User: The target is an archaeal GTP-binding protein.

Target sequence: MMTIWESRNMTRYVKVALMGSGYAGKSTLIKLLTDGTQKLKVNYQPTAGMDCGTITLDSTTKVSLVEMGGQSHFEFMWADLMRGSKMVVLVTESNPKAVLKTRQLLHKYKDKFNGAQVIAIANKQDLPGSMKPESVQDLLGVPTYGMVAIDPKQRIHGYKLIVNSLKDMVRVAA

Starting minibinder: MSLKELVKKKAKEMKELNPESAEALEFIMAYQVQSSDESEEEMKKFFRKLFKKVVKQVKKERQ

The two are predicted to dock like this:
């Protein structure tokens, strides 16, 4: 993996951090949206629940999605993991208990976002009793979009959500 | 010492204390190197601070 450690290549990465509980579907969403889950070439098993993937925007720009889930004892490193992120995506199951837990997480880390744009994905919309995305948005207070991350047909919808949110940031900064 | 050499050395030391924390350190640093325009010296400074934080947390968990 020479390009990660030994070369600052011409590819620019736009960082997006996924936040949410372990059952929210963060890994599934990475797998849905990216070229496949990329394991960084470090000598380890992914027991910490950290994962990442990329979305190719053009020949010089990629979006890097990163998540931390599974084992809560690494939560103290969340701010370090999201260092330099342009966007935080809250991923939640669409039931009331999960959404309230996600709101608690948002409030806990909001001061560490450093001006990053925040959106939410109300995942698992296919499950009985799921809240409508508008209702999830009312509780979270950030733009919220419905998703069924395990459904391959959702890939284009999810891609557009991420890219369109980032284009608004890039257009303003240009 | 290069950032890569520094991270490998300190991760090896951490592995003796807590293998999972060593893995987390390496992941975070590899990810930040991939996705950051910061200088090597800025990244070394970030890493040294991160390593101290992780050592402190690991020792606290042993008590």
């Amino acid at each position: 993996m020479m390009t990660i450690w030994e070369s600052r290549n011409m590819t620019r990465y736009v960082k997006v951090a996924l936040m949410g509980s372990g059952y929210a579907g963060k890994s599934t969403l990475i797998k849905l949206l990216t070229d496949g889950t990329q394991k960084l070439k470090v000598n380890y098993q992914p027991t910490a629940g950290m994962d990442c993937g990329t979305i190719t925007l053009d020949s010089t720009t990629k979006v890097s999605l990163v998540e931390m889930g599974g084992q809560s004892h690494f939560e103290f490193m969340w701010a370090d993991l999201m260092r330099g992120s342009k966007m935080v995506v809250l991923v939640t199951e669409s039931n009331p208990k999960a959404v309230l837990k996600t709101r608690q997480l948002l409030h806990k880390y909001k001061d560490k976002f450093n001006g990053a744009q925040v959106i939410a994905i109300a995942n698992k919309q296919d499950l009985p009793g799921s809240m409508k995305p508008e209702s999830v948005q009312d509780l979270l207070g950030v733009p919220t979009y419905g998703m069924v991350a395990i459904d391959p047909k959702q890939r284009i919808h999810g891609y557009k959500l991420i890219v369109n949110s980032l284009k608004d940031m890039v257009r303003v900064a240009a | 010492m290069s950032l890569k050499e520094l991270v490998k050395k300190k991760a090896k030391e951490m592995k003796e204390l807590n293998p999972e924390s060593a893995e987390a350190l390496e992941f975070i640093m590899a990810y930040q190197v991939q996705s950051s325009d910061e200088s090597e010296e800025e990244m070394k400074k970030f890493f040294r601070k991160l390593f101290k934080k992780v050592v402190k947390q690991v020792k606290k968990e042993r008590q």

All structures and binding effects here are computed predictions, not measurements.

F27→H in the binder: keep or toss, binding-wise?

Advisor: Toss; predicted binding is far worse. F27, on helix 2, sits in a largely hydrophobic target patch that includes L40, M50, C52, V66 and L81. With histidine, the binder cannot be placed reliably, which suggests that a smaller, more polar ring suits this patch poorly.

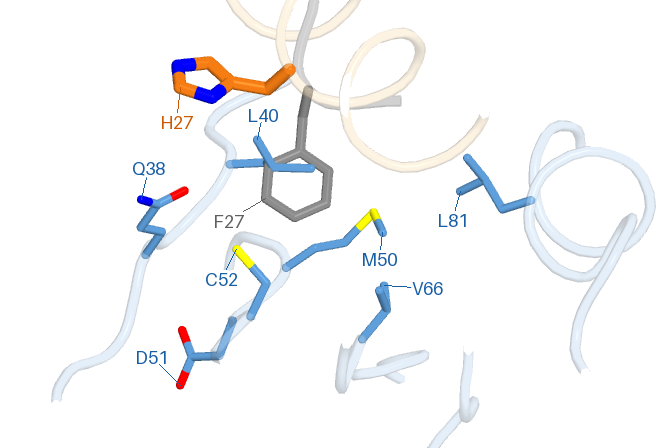
F27→H, with the old side chain in gray, the new one in orange and target residues, including M50, V66 and L81, in blue. Each close-up shows one of several predicted models, with close polar atoms joined by dashes; only those that persist from model to model count as bonds in the text.

User: How would E23→R change the interaction with the target?

Advisor: It likely wouldn't change predicted binding, so the baseline stays. On helix 2, glutamate rests against target Y44, while arginine meets neighboring Q45. Tolerating a reversal suggests that charge matters little here.

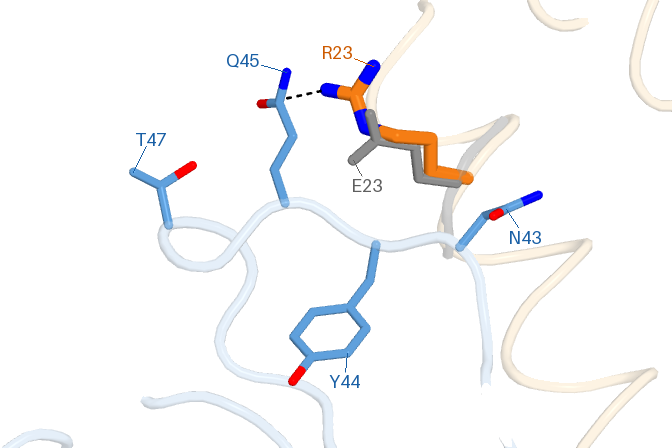
E23→R beside target Y44 and Q45.

User: Would the F27→W/Y31→D/L50→K variant hurt the binder's grip?

Advisor: Yes, it is predicted to weaken binding severely, leaving no dependable pose. It enlarges the ring at 27, replaces a helix 2 tyrosine that hydrogen-bonds to target S64, and adds charge on helix 3 where leucine meets target D80. Crowding or buried charge could be responsible, but no mutation is isolated.

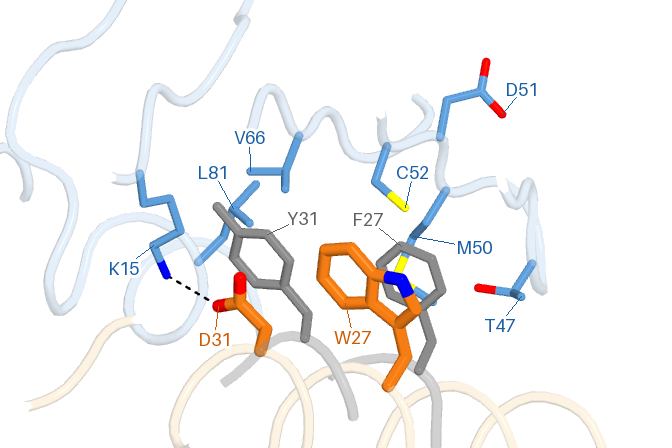
F27→W/Y31→D with target K15, M50 and V66.

User: I28→V: keep or toss?

Advisor: Keep; predicted binding improves, and this becomes the baseline. Isoleucine on helix 2 touches target M77, while valine reaches both M77 and L81. The smaller branched side chain may seat the helix better, even though helix 1 loses its contact with target W5.

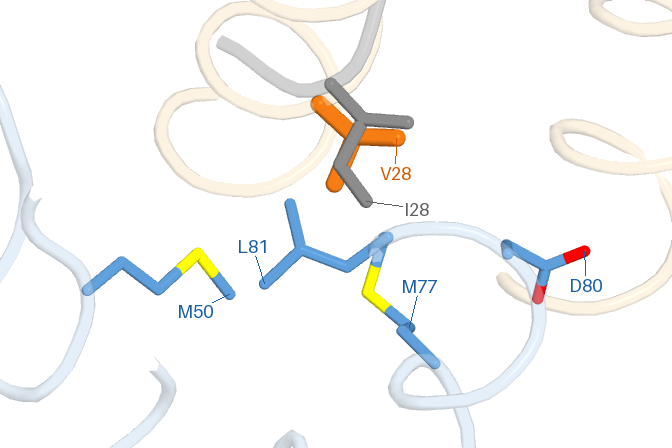
I28→V among target M50, M77, D80 and L81.

User: How would S35→T change the interaction?

Advisor: It is predicted to strengthen it, so T35 joins V28 in the baseline. At the end of helix 2, serine and threonine both lie against target Y13 and K15 and hydrogen-bond to K15. Threonine adds a methyl, perhaps tightening the fit. Nearby, binder S36 gains a backbone hydrogen bond to target R8.

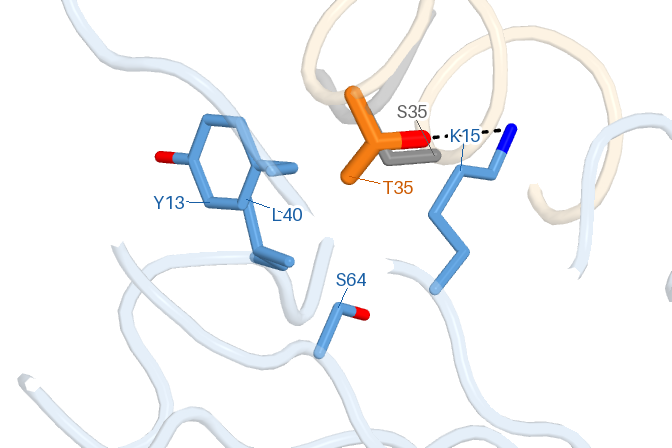
S35→T beside target Y13 and K15.

User: Would Q34→K hurt the binder's grip?

Advisor: No, predicted binding holds steady, and the baseline keeps Q34. This helix 2 glutamine only grazes target R8, Y13 and L40. Lysine settles against target M2 and L40, but binder V33 and S36 lose contacts with target W5 and R8, possibly cancelling any benefit.

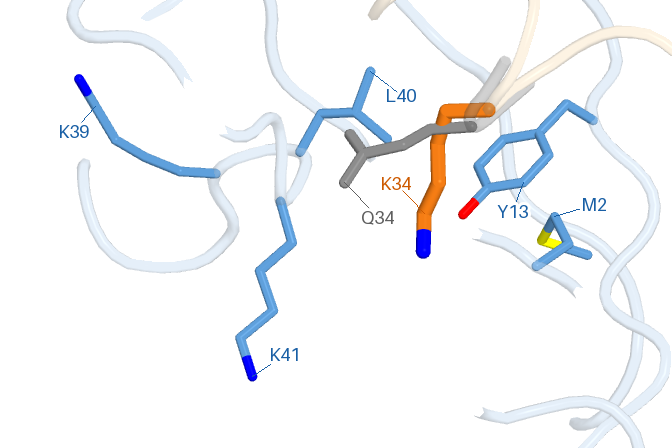
Q34→K near target M2, Y13 and L40.

User: E38→D: keep or toss?

Advisor: Either. Computed binding is about the same, so E38 stays. In the loop after helix 2, both acids form a salt bridge with target R83 and a backbone hydrogen bond to target R8. The shorter side chain apparently reaches well enough.

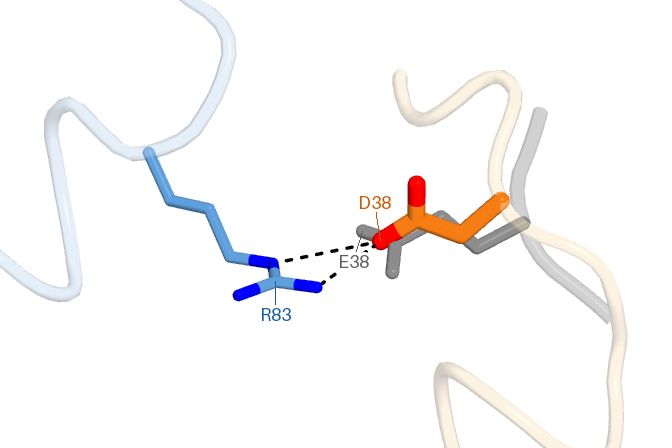
E38→D beside target R83.

User: What would Y31→P do to the interaction?

Advisor: It is predicted to weaken it greatly. Tyrosine lies against target K15, L40, C52 and V66 and hydrogen-bonds to S64; proline retains only V66. Lacking a backbone amide hydrogen, proline probably also disturbs helix 2.

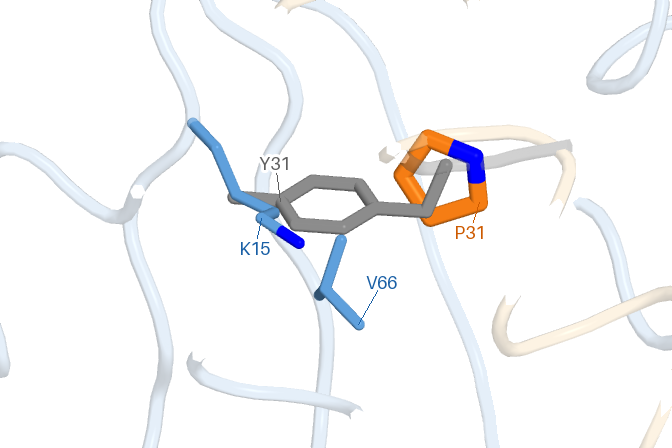
Y31→P near target K15 and V66, with the old binder overlaid on the new pose.

User: Would Q34→I/S36→P/Q57→V loosen the grip?

Advisor: Yes, modelled binding falls sharply. Binder I34 picks up target I4 and Y13, and position 57 on helix 3 still touches target F76. In the loop, proline loses serine's backbone hydrogen bond to target R8. That loss is a plausible cause, though the mutations' effects cannot be separated.

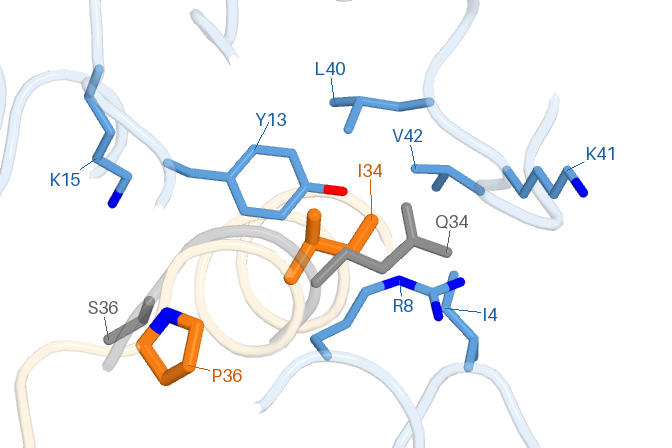
Q34→I/S36→P with target I4, R8 and Y13.

User: E23→T: keep or toss?

Advisor: Either. Predicted binding is essentially unaffected, and E23 remains. In this baseline, glutamate hydrogen-bonds to target T47, whereas threonine rests against target Y44 and T47. As with arginine, the position appears tolerant.

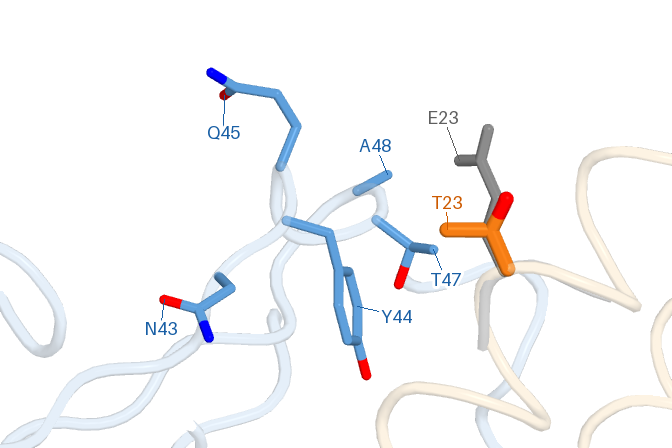
E23→T beside target Y44 and T47.

User: How would S21→W change the interaction?

Advisor: It is expected to weaken it. Serine on helix 2 just brushes target H73 and F74, while tryptophan spreads over these plus F76 and M77. The added contacts don't explain the decline; the bulky ring may simply fit awkwardly.

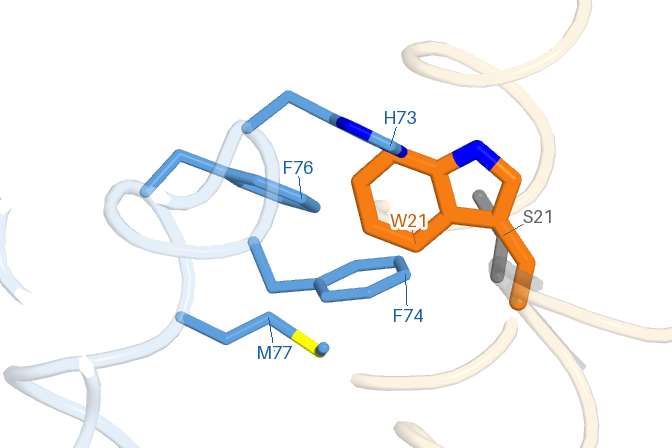
S21→W with target H73, F74, F76 and M77.

User: Would the Y31→P/Q34→K/E40→T variant hurt the grip?

Advisor: Yes, predicted binding is much weaker, and the binder shifts. Position 31 leaves its site around target K15, S64 and V66 for W5 and R8, while K34 lands near the similarly positive target R8. Position 40, on helix 3, makes no lasting contact either way. Proline is the likeliest culprit, being so damaging alone.

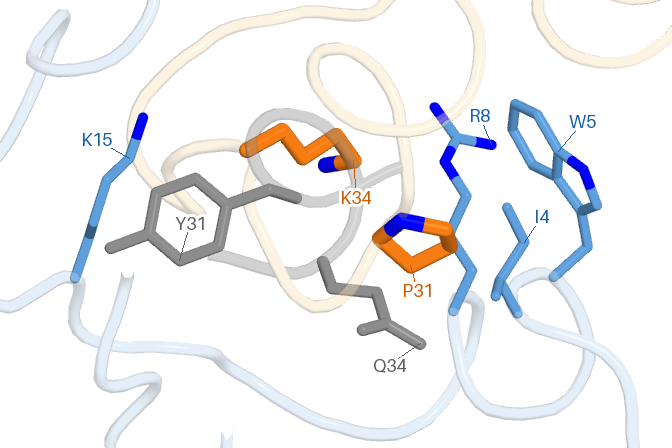
Y31→P/Q34→K near target W5, R8 and K15, with the old binder overlaid on the new pose.

User: V54→A: keep or toss?

Advisor: Toss; predicted binding worsens. Valine on helix 3 covers target F76 and M77, but alanine reaches only F76, probably leaving this hydrophobic surface less well buried. Binder Q32 also loses its hydrogen bond to the backbone of target L81.

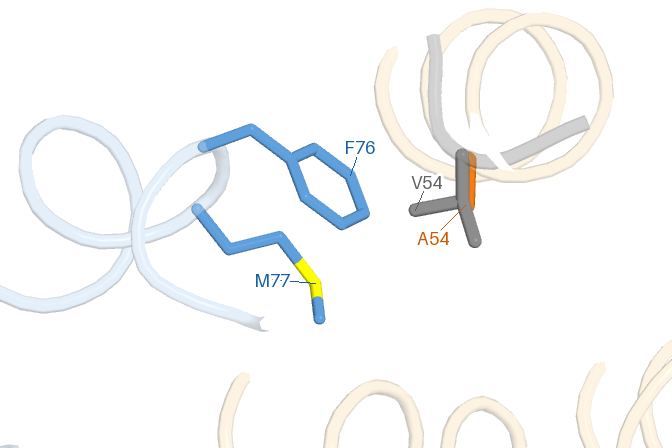
V54→A beside target F76 and M77.

User: How would E20→Y change the interaction?

Advisor: It is predicted to weaken it drastically. Glutamate on helix 2 leans on target F74, which tyrosine only skims, and binder V54 loses touch with target M77. These modest changes don't fully explain so large a drop.

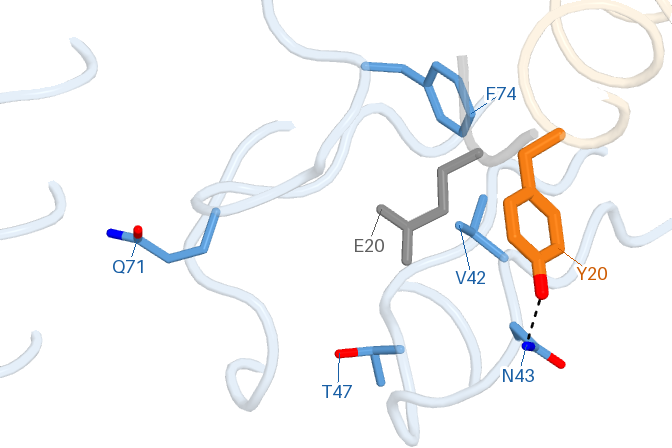
E20→Y near target T47, Q71 and F74.

User: Would S2→T/A11→L/Q34→K hurt the grip?

Advisor: No, modelled binding improves, and all three mutations enter the baseline. Where glutamine made only glancing contact, K34 rests against target I4 and Y13 and hydrogen-bonds to target Q38. Positions 2, in the opening loop, and 11, on helix 1, have no stable target contact before or after. Since Q34→K alone was neutral, they may help indirectly, perhaps through the binder's fold.

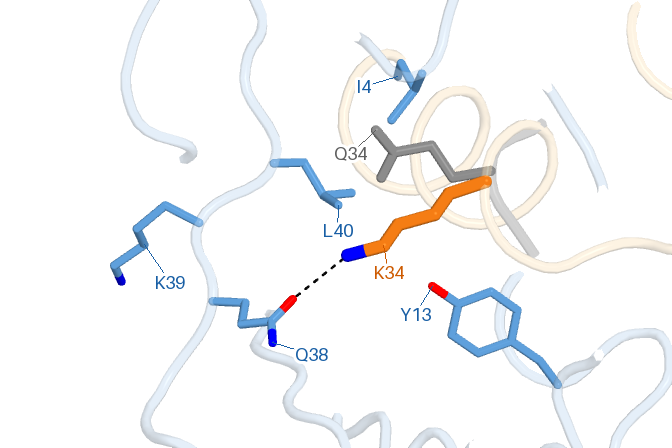
Q34→K with target I4, Y13 and Q38.

User: L3→Q: keep or toss?

Advisor: Toss; computed binding worsens. In this baseline, the helix 1 leucine has no consistent target contact, while glutamine touches target W5. That gain doesn't account for the decline; leucine may help hold the binder's own helices together.

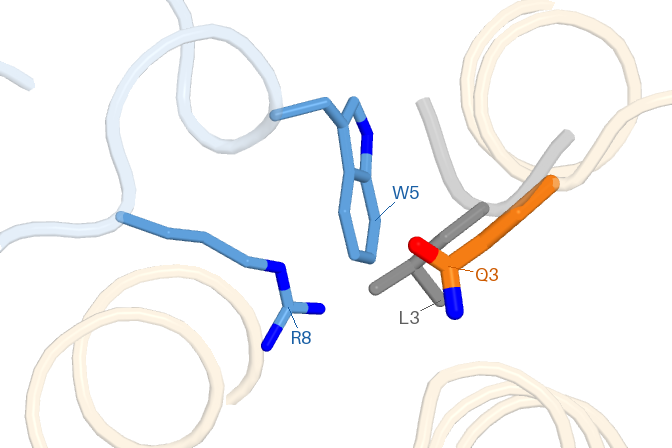
L3→Q near target W5 and R8.

User: How would E38→D/L50→F/E61→H change the interaction?

Advisor: It is expected to weaken it greatly. D38 keeps the salt bridge with target R83 but loses the backbone hydrogen bond to R8. On helix 3, H61 loses glutamate's hydrogen bond to target H73, and F50 extends from target D80 onto M77, which binder V28 no longer touches. E38→D alone was neutral earlier, so suspicion falls on the other two or the combination.

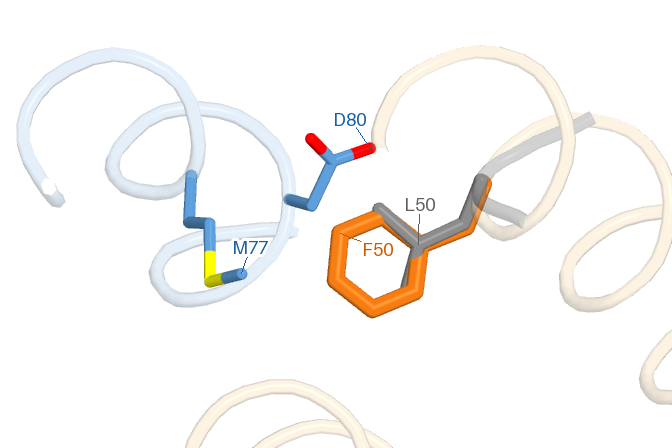
L50→F beside target M77 and D80.

User: Would F27→N/Q32→W/V33→M hurt the grip?

Advisor: Yes, predicted binding is far worse, with no reliable placement. On helix 2, it replaces the ring in the hydrophobic patch, a glutamine that hydrogen-bonds to target K15 and the backbone of D80, L81 and R83, and a valine against target W5 and R8. Any could contribute, though the result echoes F27→H.

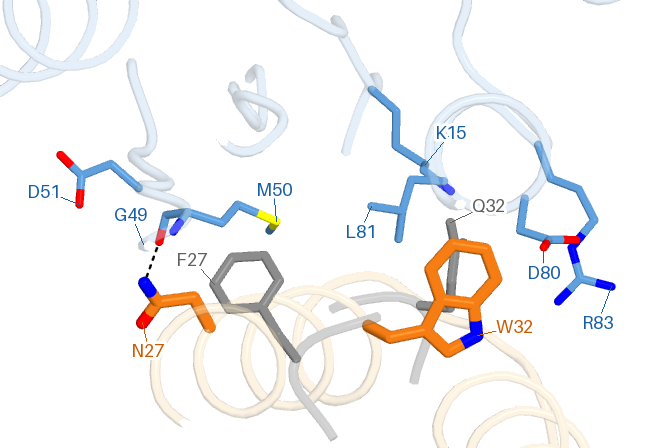
F27→N/Q32→W with target K15, M50, L81 and R83.

User: Which design ranks best, and what does this target want from a binder?

Advisor: The S2→T/A11→L/I28→V/Q34→K/S35→T variant, predicted to bind far better than the start, with a confidently modelled interface.

Final sequence: MTLKELVKKKLKEMKELNPESAEALEFVMAYQVKTSDESEEEMKKFFRKLFKKVVKQVKKERQ

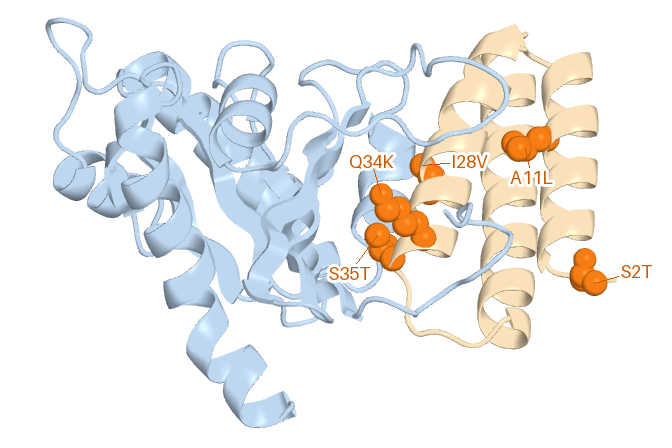
The final complex, with the target in pale blue, the binder in pale orange and side chains that differ from the start as orange spheres.

The predictions favor an interface carried by binder helix 2: phenylalanine at 27 in the hydrophobic patch, compact valine at 28 against target M77 and L81, and tyrosine at 31 reaching target S64. Polar Q32 and T35 engage target K15, while either acid at 38 pairs with target R83. On helix 3, valine at 54 covers target F76 and M77 better than alanine, and K53 pairs with target D80. Position 23 is forgiving, and K34 comes out ahead only alongside T2 and L11.

They disfavor polar replacements at 27 and 3, proline at 31 and possibly 36, tyrosine at 20 and tryptophan at 21, even when the new side chain adds contacts.